Q: How can a small helical binder cover a site where leucine, alanine and aromatic side chains lie beside charged and polar groups? The target is a DUF6197 family protein from Streptomyces.

Target sequence: MQGLIGQVEEVYSAGPGGYPHPTTRHTLRTARELIIRYGWTRGTLCDHRGLCLLGSVQAAALAYDPAVWAREVAAAETRLMATLSTRDPHDLPRFNNRQTWAGPVLDLLLTAAN

Starting minibinder: SKDLALEELGAILEDVQKMKAKVAKVVEESDDIEEIKKTIKEGEELGKEAGKVAKEILKYLLN

A model of the two together, with the target as the first chain:
């Protein structure tokens, strides 16, 4: 965790509308692509049905760079929470789990990535 | 083999979540600095190994 938390690239990150958080935007876009391509689930991070919101973000961040995955998950979660207008991180799994299909989750990921 | 890749990814994500919870608990509750250091190091090592496997799974899935 320490090496992931102290990653220097956090210093160069820009806000959502400015120069990119290229790893964070990439993480959110990859997470969305995973759900589109392999399916969506709820109640768990990932299973044969696909990935949930948080599962897709974690998978994308882990695969991109394990040394910074915790930072990238946190950055992606922050953008997702801002997009939902919430300060409670538990609202992310709640949002996912109350949906009846993937659409709203895919829309959230798209909005947070832009 | 899509189902097998997704189940393998799910198992990795669950292991990572369990380690995150363990690290958070130890950091919050322990007053033994050596236990804290050891547990953080275990979390970093699991993250590195999980990331290698996750990269291979995602290359397969996204190919």

A: It has to bury nonpolar surface while leaving polar groups with partners or water. Its first helix runs from target Tyr38, past the loop around Cys46, to Trp69, and its second meets target Leu34, Arg37, Tyr38 and Ala63. All structures and binding changes here are computed, not measured.

Q: Binder Leu13 rests against target Leu45, Gly55, Gln58 and Ala59. What does Leu13→Ile do?

A: Predicted affinity decreases, so the starting sequence remains the working design. No reliable pose emerges. Isoleucine branches closer to the backbone, which may fit less well in this setting.

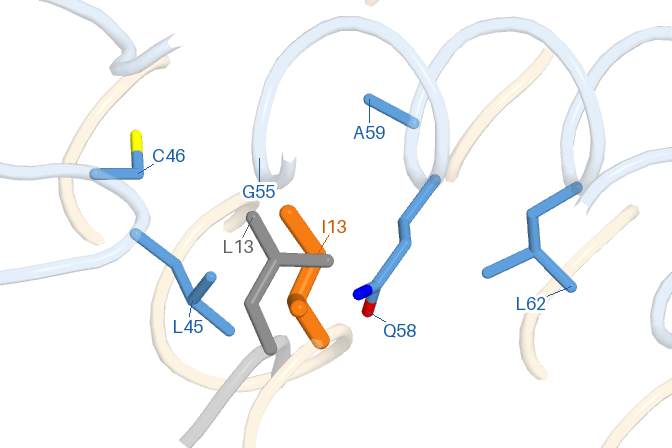
Leu13→Ile near target Leu45, Gln58 and Ala59, with the old side chain gray, the new one orange and target residues blue. Dashes in these pictures mark polar contacts in a single prediction; the discussion ignores those that don't recur across predictions.

Q: What about Leu13→Pro/Glu44→Tyr, changing that same leucine and a glutamate with no lasting target contact?

A: This is a poorer predicted binder, with no dependable placement. Proline probably disrupts the first helix, though the two effects cannot be separated.

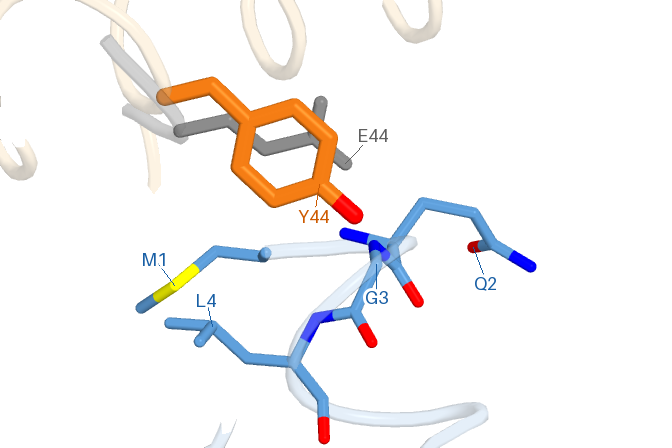
Glu44→Tyr, overlaid on the earlier design's pose, with target Met1, Gln2, Gly3 and Leu4.

Q: Binder Leu61 touches target Tyr38 and makes a backbone hydrogen bond with it. How does Leu61→Met fare?

A: It is predicted to be neutral and is not kept. Methionine retains those interactions, reaches target Leu34 and adds a backbone hydrogen bond with target Arg37. Elsewhere, binder Leu6 gains target Gly50 while binder Leu9 loses target Cys46, so the changes may balance.

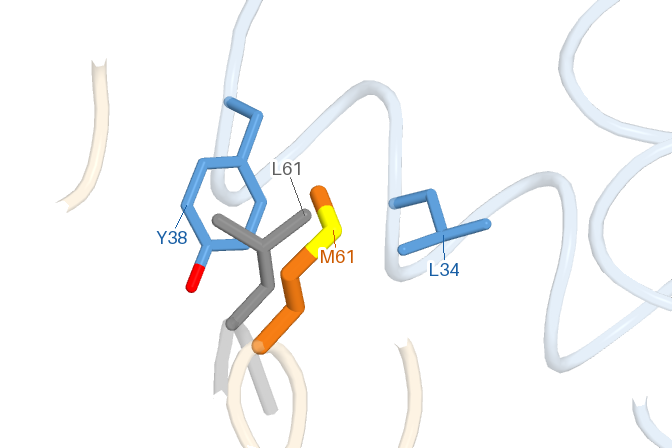
Leu61→Met beside target Leu34 and Tyr38.

Q: Binder Lys2 also lies against target Tyr38. What happens with Lys2→Pro?

A: Computed binding goes up, and this becomes the working design. Proline still touches Tyr38. Its ring may suit the aromatic surface, and at the start of a helix its rigidity can help organize the backbone.

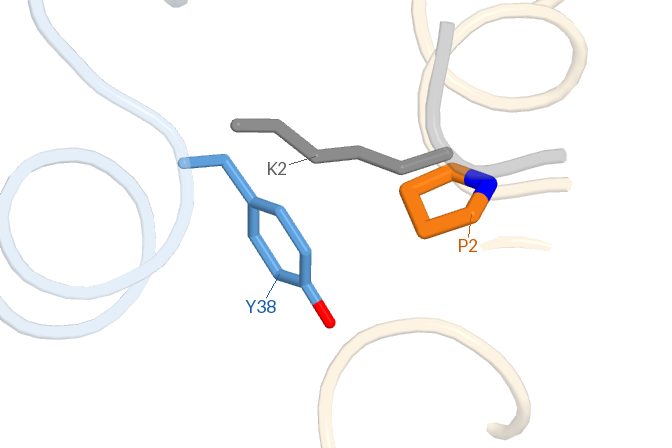
Lys2→Pro beside target Tyr38.

Q: And Leu13→His/Lys55→Leu? The leucine sits among target Leu45, Gly55, Gln58 and Ala59, and the lysine meets target Ala63.

A: The pair is predicted to be strongly deleterious, and its pose is uncertain. Burying a polar histidine ring could be costly, but the other mutation may contribute.

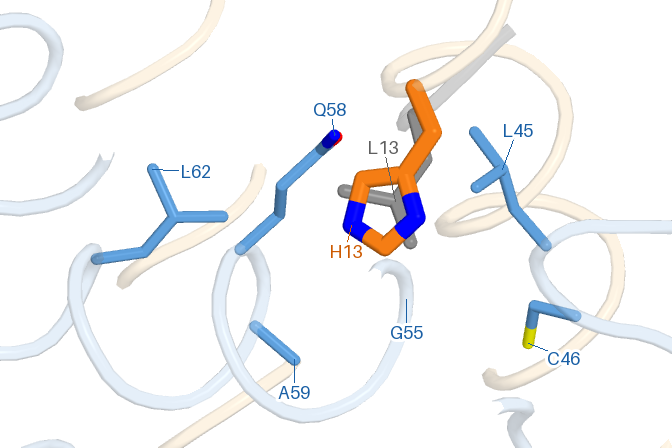
Leu13→His among target Leu45, Gly55, Gln58 and Ala59.

Q: Binder Ala54 grazes target Leu62 and Ala63. The binder's own Leu62 contacts target Glu33, Leu34 and Arg37, with a backbone hydrogen bond to the arginine. What of Ala54→Trp/Leu62→Tyr?

A: It is predicted to weaken binding. No trustworthy complex results, so crowding by either aromatic ring is only a possible explanation.

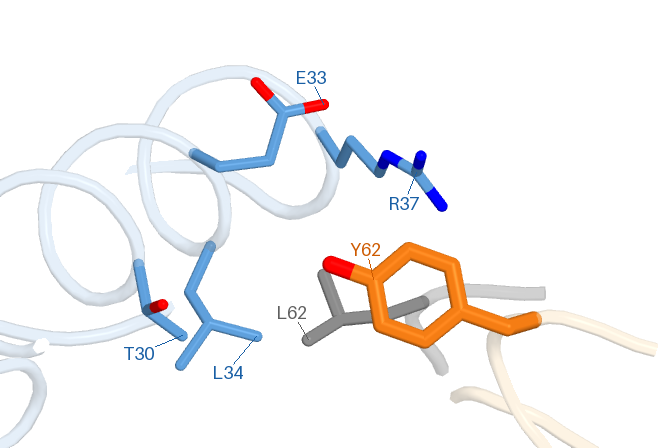
Binder Leu62→Tyr, overlaid on the earlier pose, with target Thr30, Glu33, Leu34 and Arg37.

Q: Binder Glu7 hydrogen bonds to the backbone of target His48. What if it changes along with the leucine facing target Leu45 and Ala59, in Glu7→Asp/Leu13→Ile?

A: Predicted affinity increases greatly, and both mutations join Pro2 in the working design. Asp7 nestles against His48 and hydrogen bonds to both its backbone and side chain, despite the nearby negative charge of target Asp47. Ile13 touches target Leu45, Gln58 and Ala59. Binder Asp3, Leu6 and Ala54 gain contacts with target His48, Asp47 and Leu62, respectively, while binder Gln17 loses target Leu45.

The shorter aspartate may draw the helix toward the loop. Since Ile13 alone is unfavorable in the starting sequence, its effect may depend on context, or Asp7 may outweigh its cost.

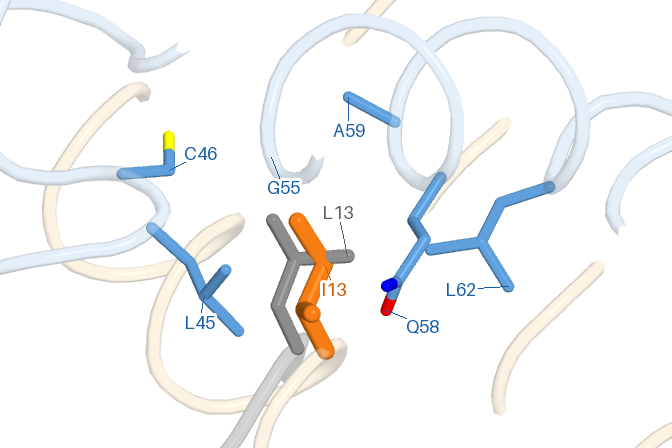
Leu13→Ile with target Leu45, Gln58, Ala59 and Leu62.

Q: Binder Leu6 now touches target Tyr38, Asp47 and His48, while binder Leu61 meets target Leu34 and Tyr38 and has backbone hydrogen bonds with Arg37 and Tyr38. What does Leu6→Ile/Leu61→Phe give?

A: A much poorer predicted binder, without a reliable pose. Both replacements are hydrophobic, which suggests that shape matters at one or both positions.

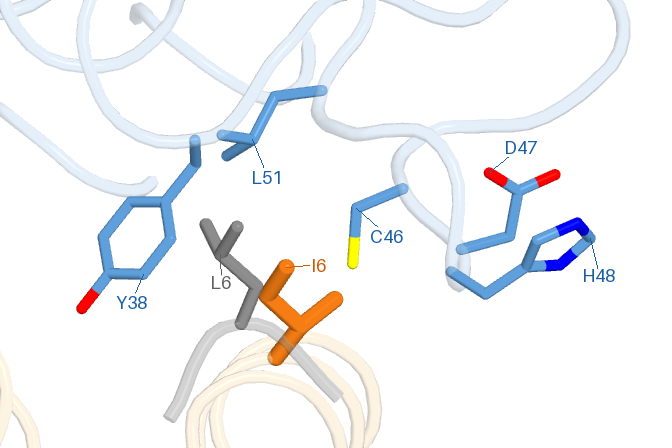
Leu6→Ile near target Tyr38, Asp47 and His48.

Q: How about Asp7→Val, at the binder residue hydrogen bonded to target His48?

A: Computed binding goes down sharply, and the binder's placement becomes uncertain. Valine's side chain cannot make hydrogen bonds, so this single mutation supports an important role for the polar link to His48.

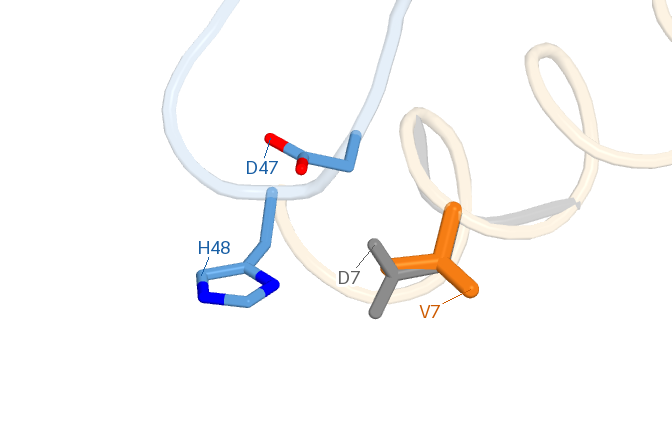
Asp7→Val, overlaid on the earlier pose, with target Asp47 and His48.

Q: Take Leu6→Met/Leu62→Asp. The first leucine lies against target Tyr38, Asp47 and His48; the second touches target Leu34 and has a backbone hydrogen bond with target Arg37. What follows?

A: Predicted affinity decreases greatly. Met6 contacts target Tyr38, Gly50 and Leu51, and Asp62 forms a salt bridge with target Arg37 and a hydrogen bond with Tyr38. However, binder Pro2 leaves Tyr38, and binder Asp7 loses its hydrogen bond to the target His48 side chain. The new salt bridge apparently cannot make up for the disturbed fit.

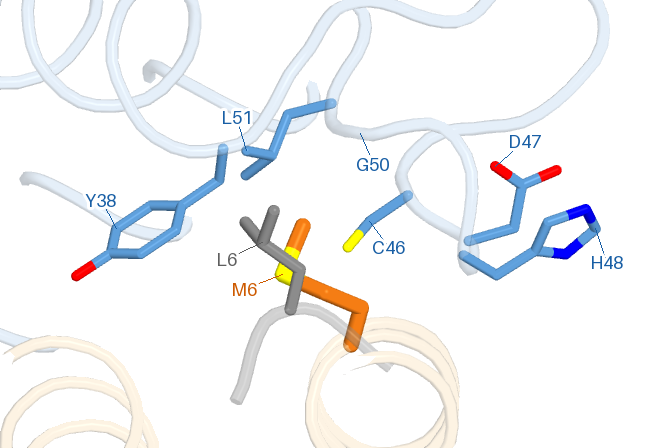
Leu6→Met with target Tyr38, His48, Gly50 and Leu51.

Q: Binder Leu9 contacts target Cys46 and Ala59, and binder Val16 contacts target Trp69. What about Leu9→Val/Val16→Ile?

A: Together they are predicted to be deleterious. Val9 keeps Cys46 but misses Ala59, and Ile16 stays on Trp69. Target Leu62 gains binder Ile13 and loses binder Ala54, while binder Lys55 reaches target Pro66. Either size change could be shifting the helices unfavorably.

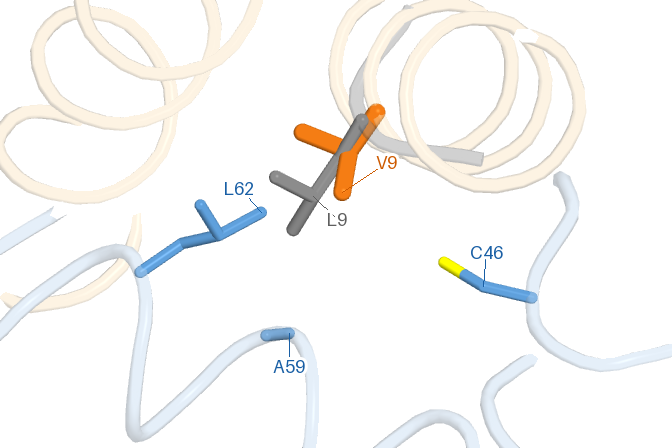
Leu9→Val near target Cys46, Ala59 and Leu62.

Q: And Leu9→Tyr/Ala54→Pro, changing that same leucine and the alanine against target Leu62?

A: This is predicted to weaken binding severely, and no clear pose emerges. Tyrosine may be too large for the space, and proline may distort the second helix.

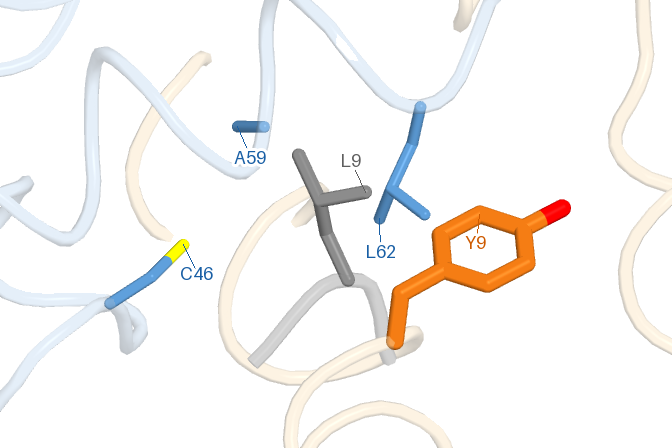
Leu9→Tyr, overlaid on the earlier pose, with target Cys46, Ala59 and Leu62.

Q: Binder Gly47 only brushes target Pro66 and Trp69. How does Leu6→Tyr/Gly47→Gln do, which also replaces the leucine between target Tyr38 and His48?

A: Computed binding goes down steeply. With no dependable structure the cause is unclear, although each design that replaces Leu6 fares badly, always with a second mutation present.

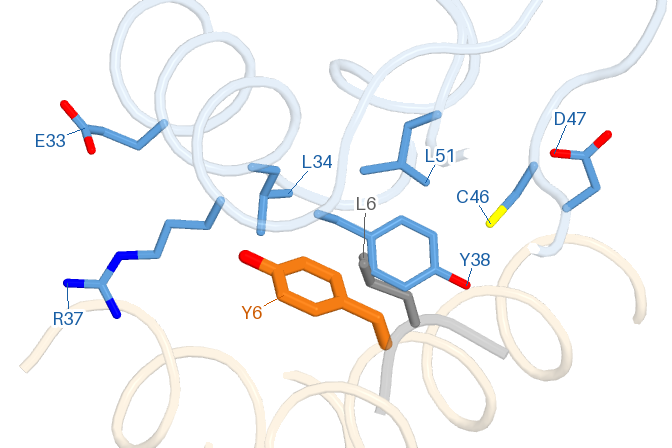
Leu6→Tyr near target Leu34, Tyr38, Cys46 and Asp47.

Q: Binder Glu14 skims target Leu45, and binder Gln17 touches and hydrogen bonds to target Gln58. What does Glu14→Lys/Gln17→Asn do?

A: The pair is predicted to be beneficial, and both enter the working design. Lys14 has no persistent target contact, while Asn17 keeps the hydrogen bond without the packing. A shorter amide may be easier to hold in place, but the charge reversal could also matter.

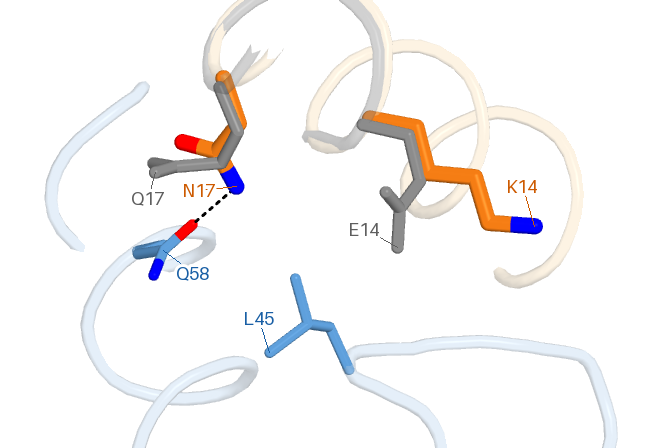
Glu14→Lys/Gln17→Asn with target Leu45 and Gln58.

Q: Binder Lys38, in the second helix, has no regular contact with the target. What about Lys38→Arg?

A: It is predicted to strengthen binding and is carried forward. Arginine makes no regular contact either, so the interface does not explain the gain.

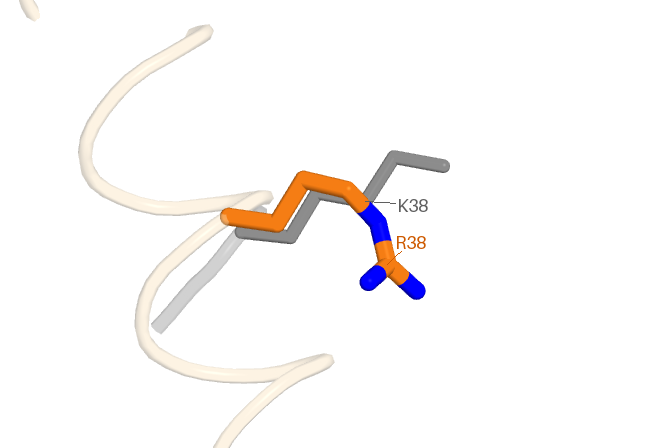
Lys38→Arg, with no target residue near enough to draw.

Q: Binder Asp7 holds target His48, and binder Lys48 just reaches target Pro66. How does Asp7→Tyr/Lys48→Tyr fare?

A: It is a far poorer predicted binder. Tyr48 settles on Pro66 and binder Leu58 gains target Leu34, but Tyr7 has no stable partner. Binder Asp3 and Leu6 lose target His48, and binder Leu9 loses target Cys46. Release of this loop is the likely cause, consistent with the valine result at position 7.

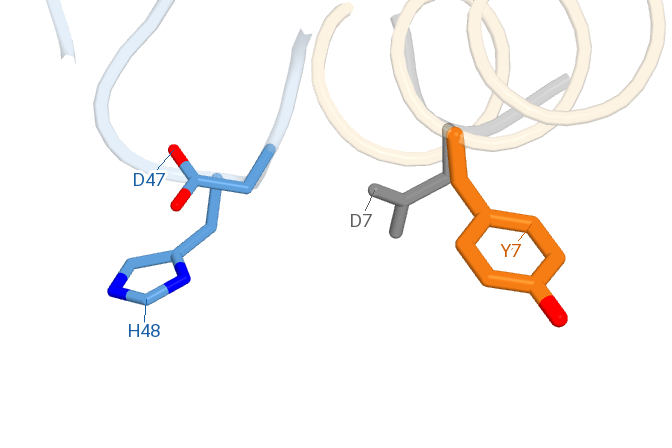
Asp7→Tyr with target Asp47 and His48.

Q: What does Val16→Ile do by itself, where the valine rests on target Trp69?

A: Predicted affinity decreases. Isoleucine keeps Trp69 and adds target Leu62, so its extra bulk may crowd the site. It could also account for the loss in the earlier pairing with Val9.

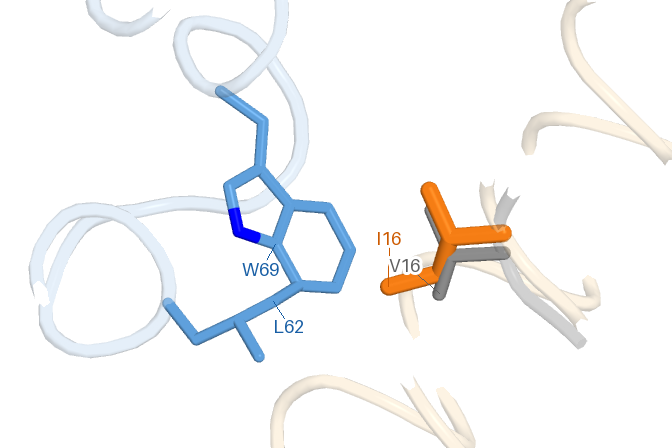
Val16→Ile beside target Leu62 and Trp69.

Q: Which design is best overall?

A: The one carrying Lys2→Pro/Glu7→Asp/Leu13→Ile/Glu14→Lys/Gln17→Asn/Lys38→Arg. It is a far better predicted binder than the start, with a confidently modelled interface.

Its sequence is: SPDLALDELGAIIKDVNKMKAKVAKVVEESDDIEEIKRTIKEGEELGKEAGKVAKEILKYLLN

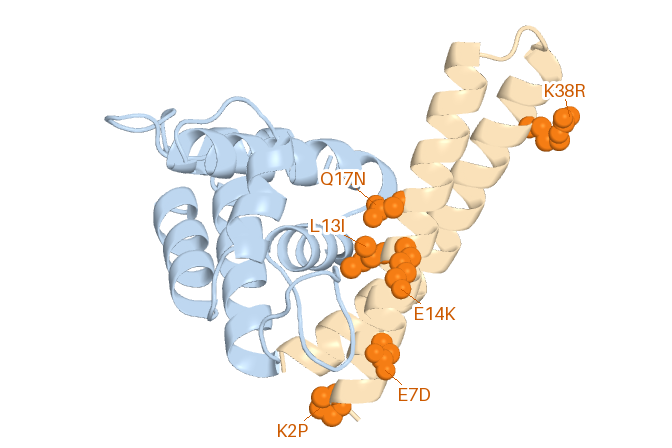
The final complex, with the target pale blue, the binder pale orange and side chains that differ from the start as orange spheres.

Q: What does this target want from a binder?

A: The predictions favor a short hydrogen-bonding side chain, Asp7, at target His48, flanked by binder Asp3 and Leu6. Along the first helix they favor closely fitted nonpolar residues: Pro2 and Leu6 on target Tyr38, Leu9 on target Cys46 and Ala59, Ile13 on target Leu45 and Ala59 when Asp7 accompanies it, and Val16 on target Trp69. An amide at binder position 17 partners target Gln58.

On the second helix, they favor keeping small Ala54 and aliphatic Leu58 against target Leu62. Binder Leu61 and Leu62 cover target Tyr38 and Leu34 and make backbone hydrogen bonds with target Arg37, with methionine tolerated at 61.

They argue against valine or tyrosine at binder position 7 and isoleucine at 16. Less certainly, because the mutations come in pairs, they discourage replacing Leu6, putting proline within a helix, and introducing large rings or charges where compact nonpolar side chains already fit.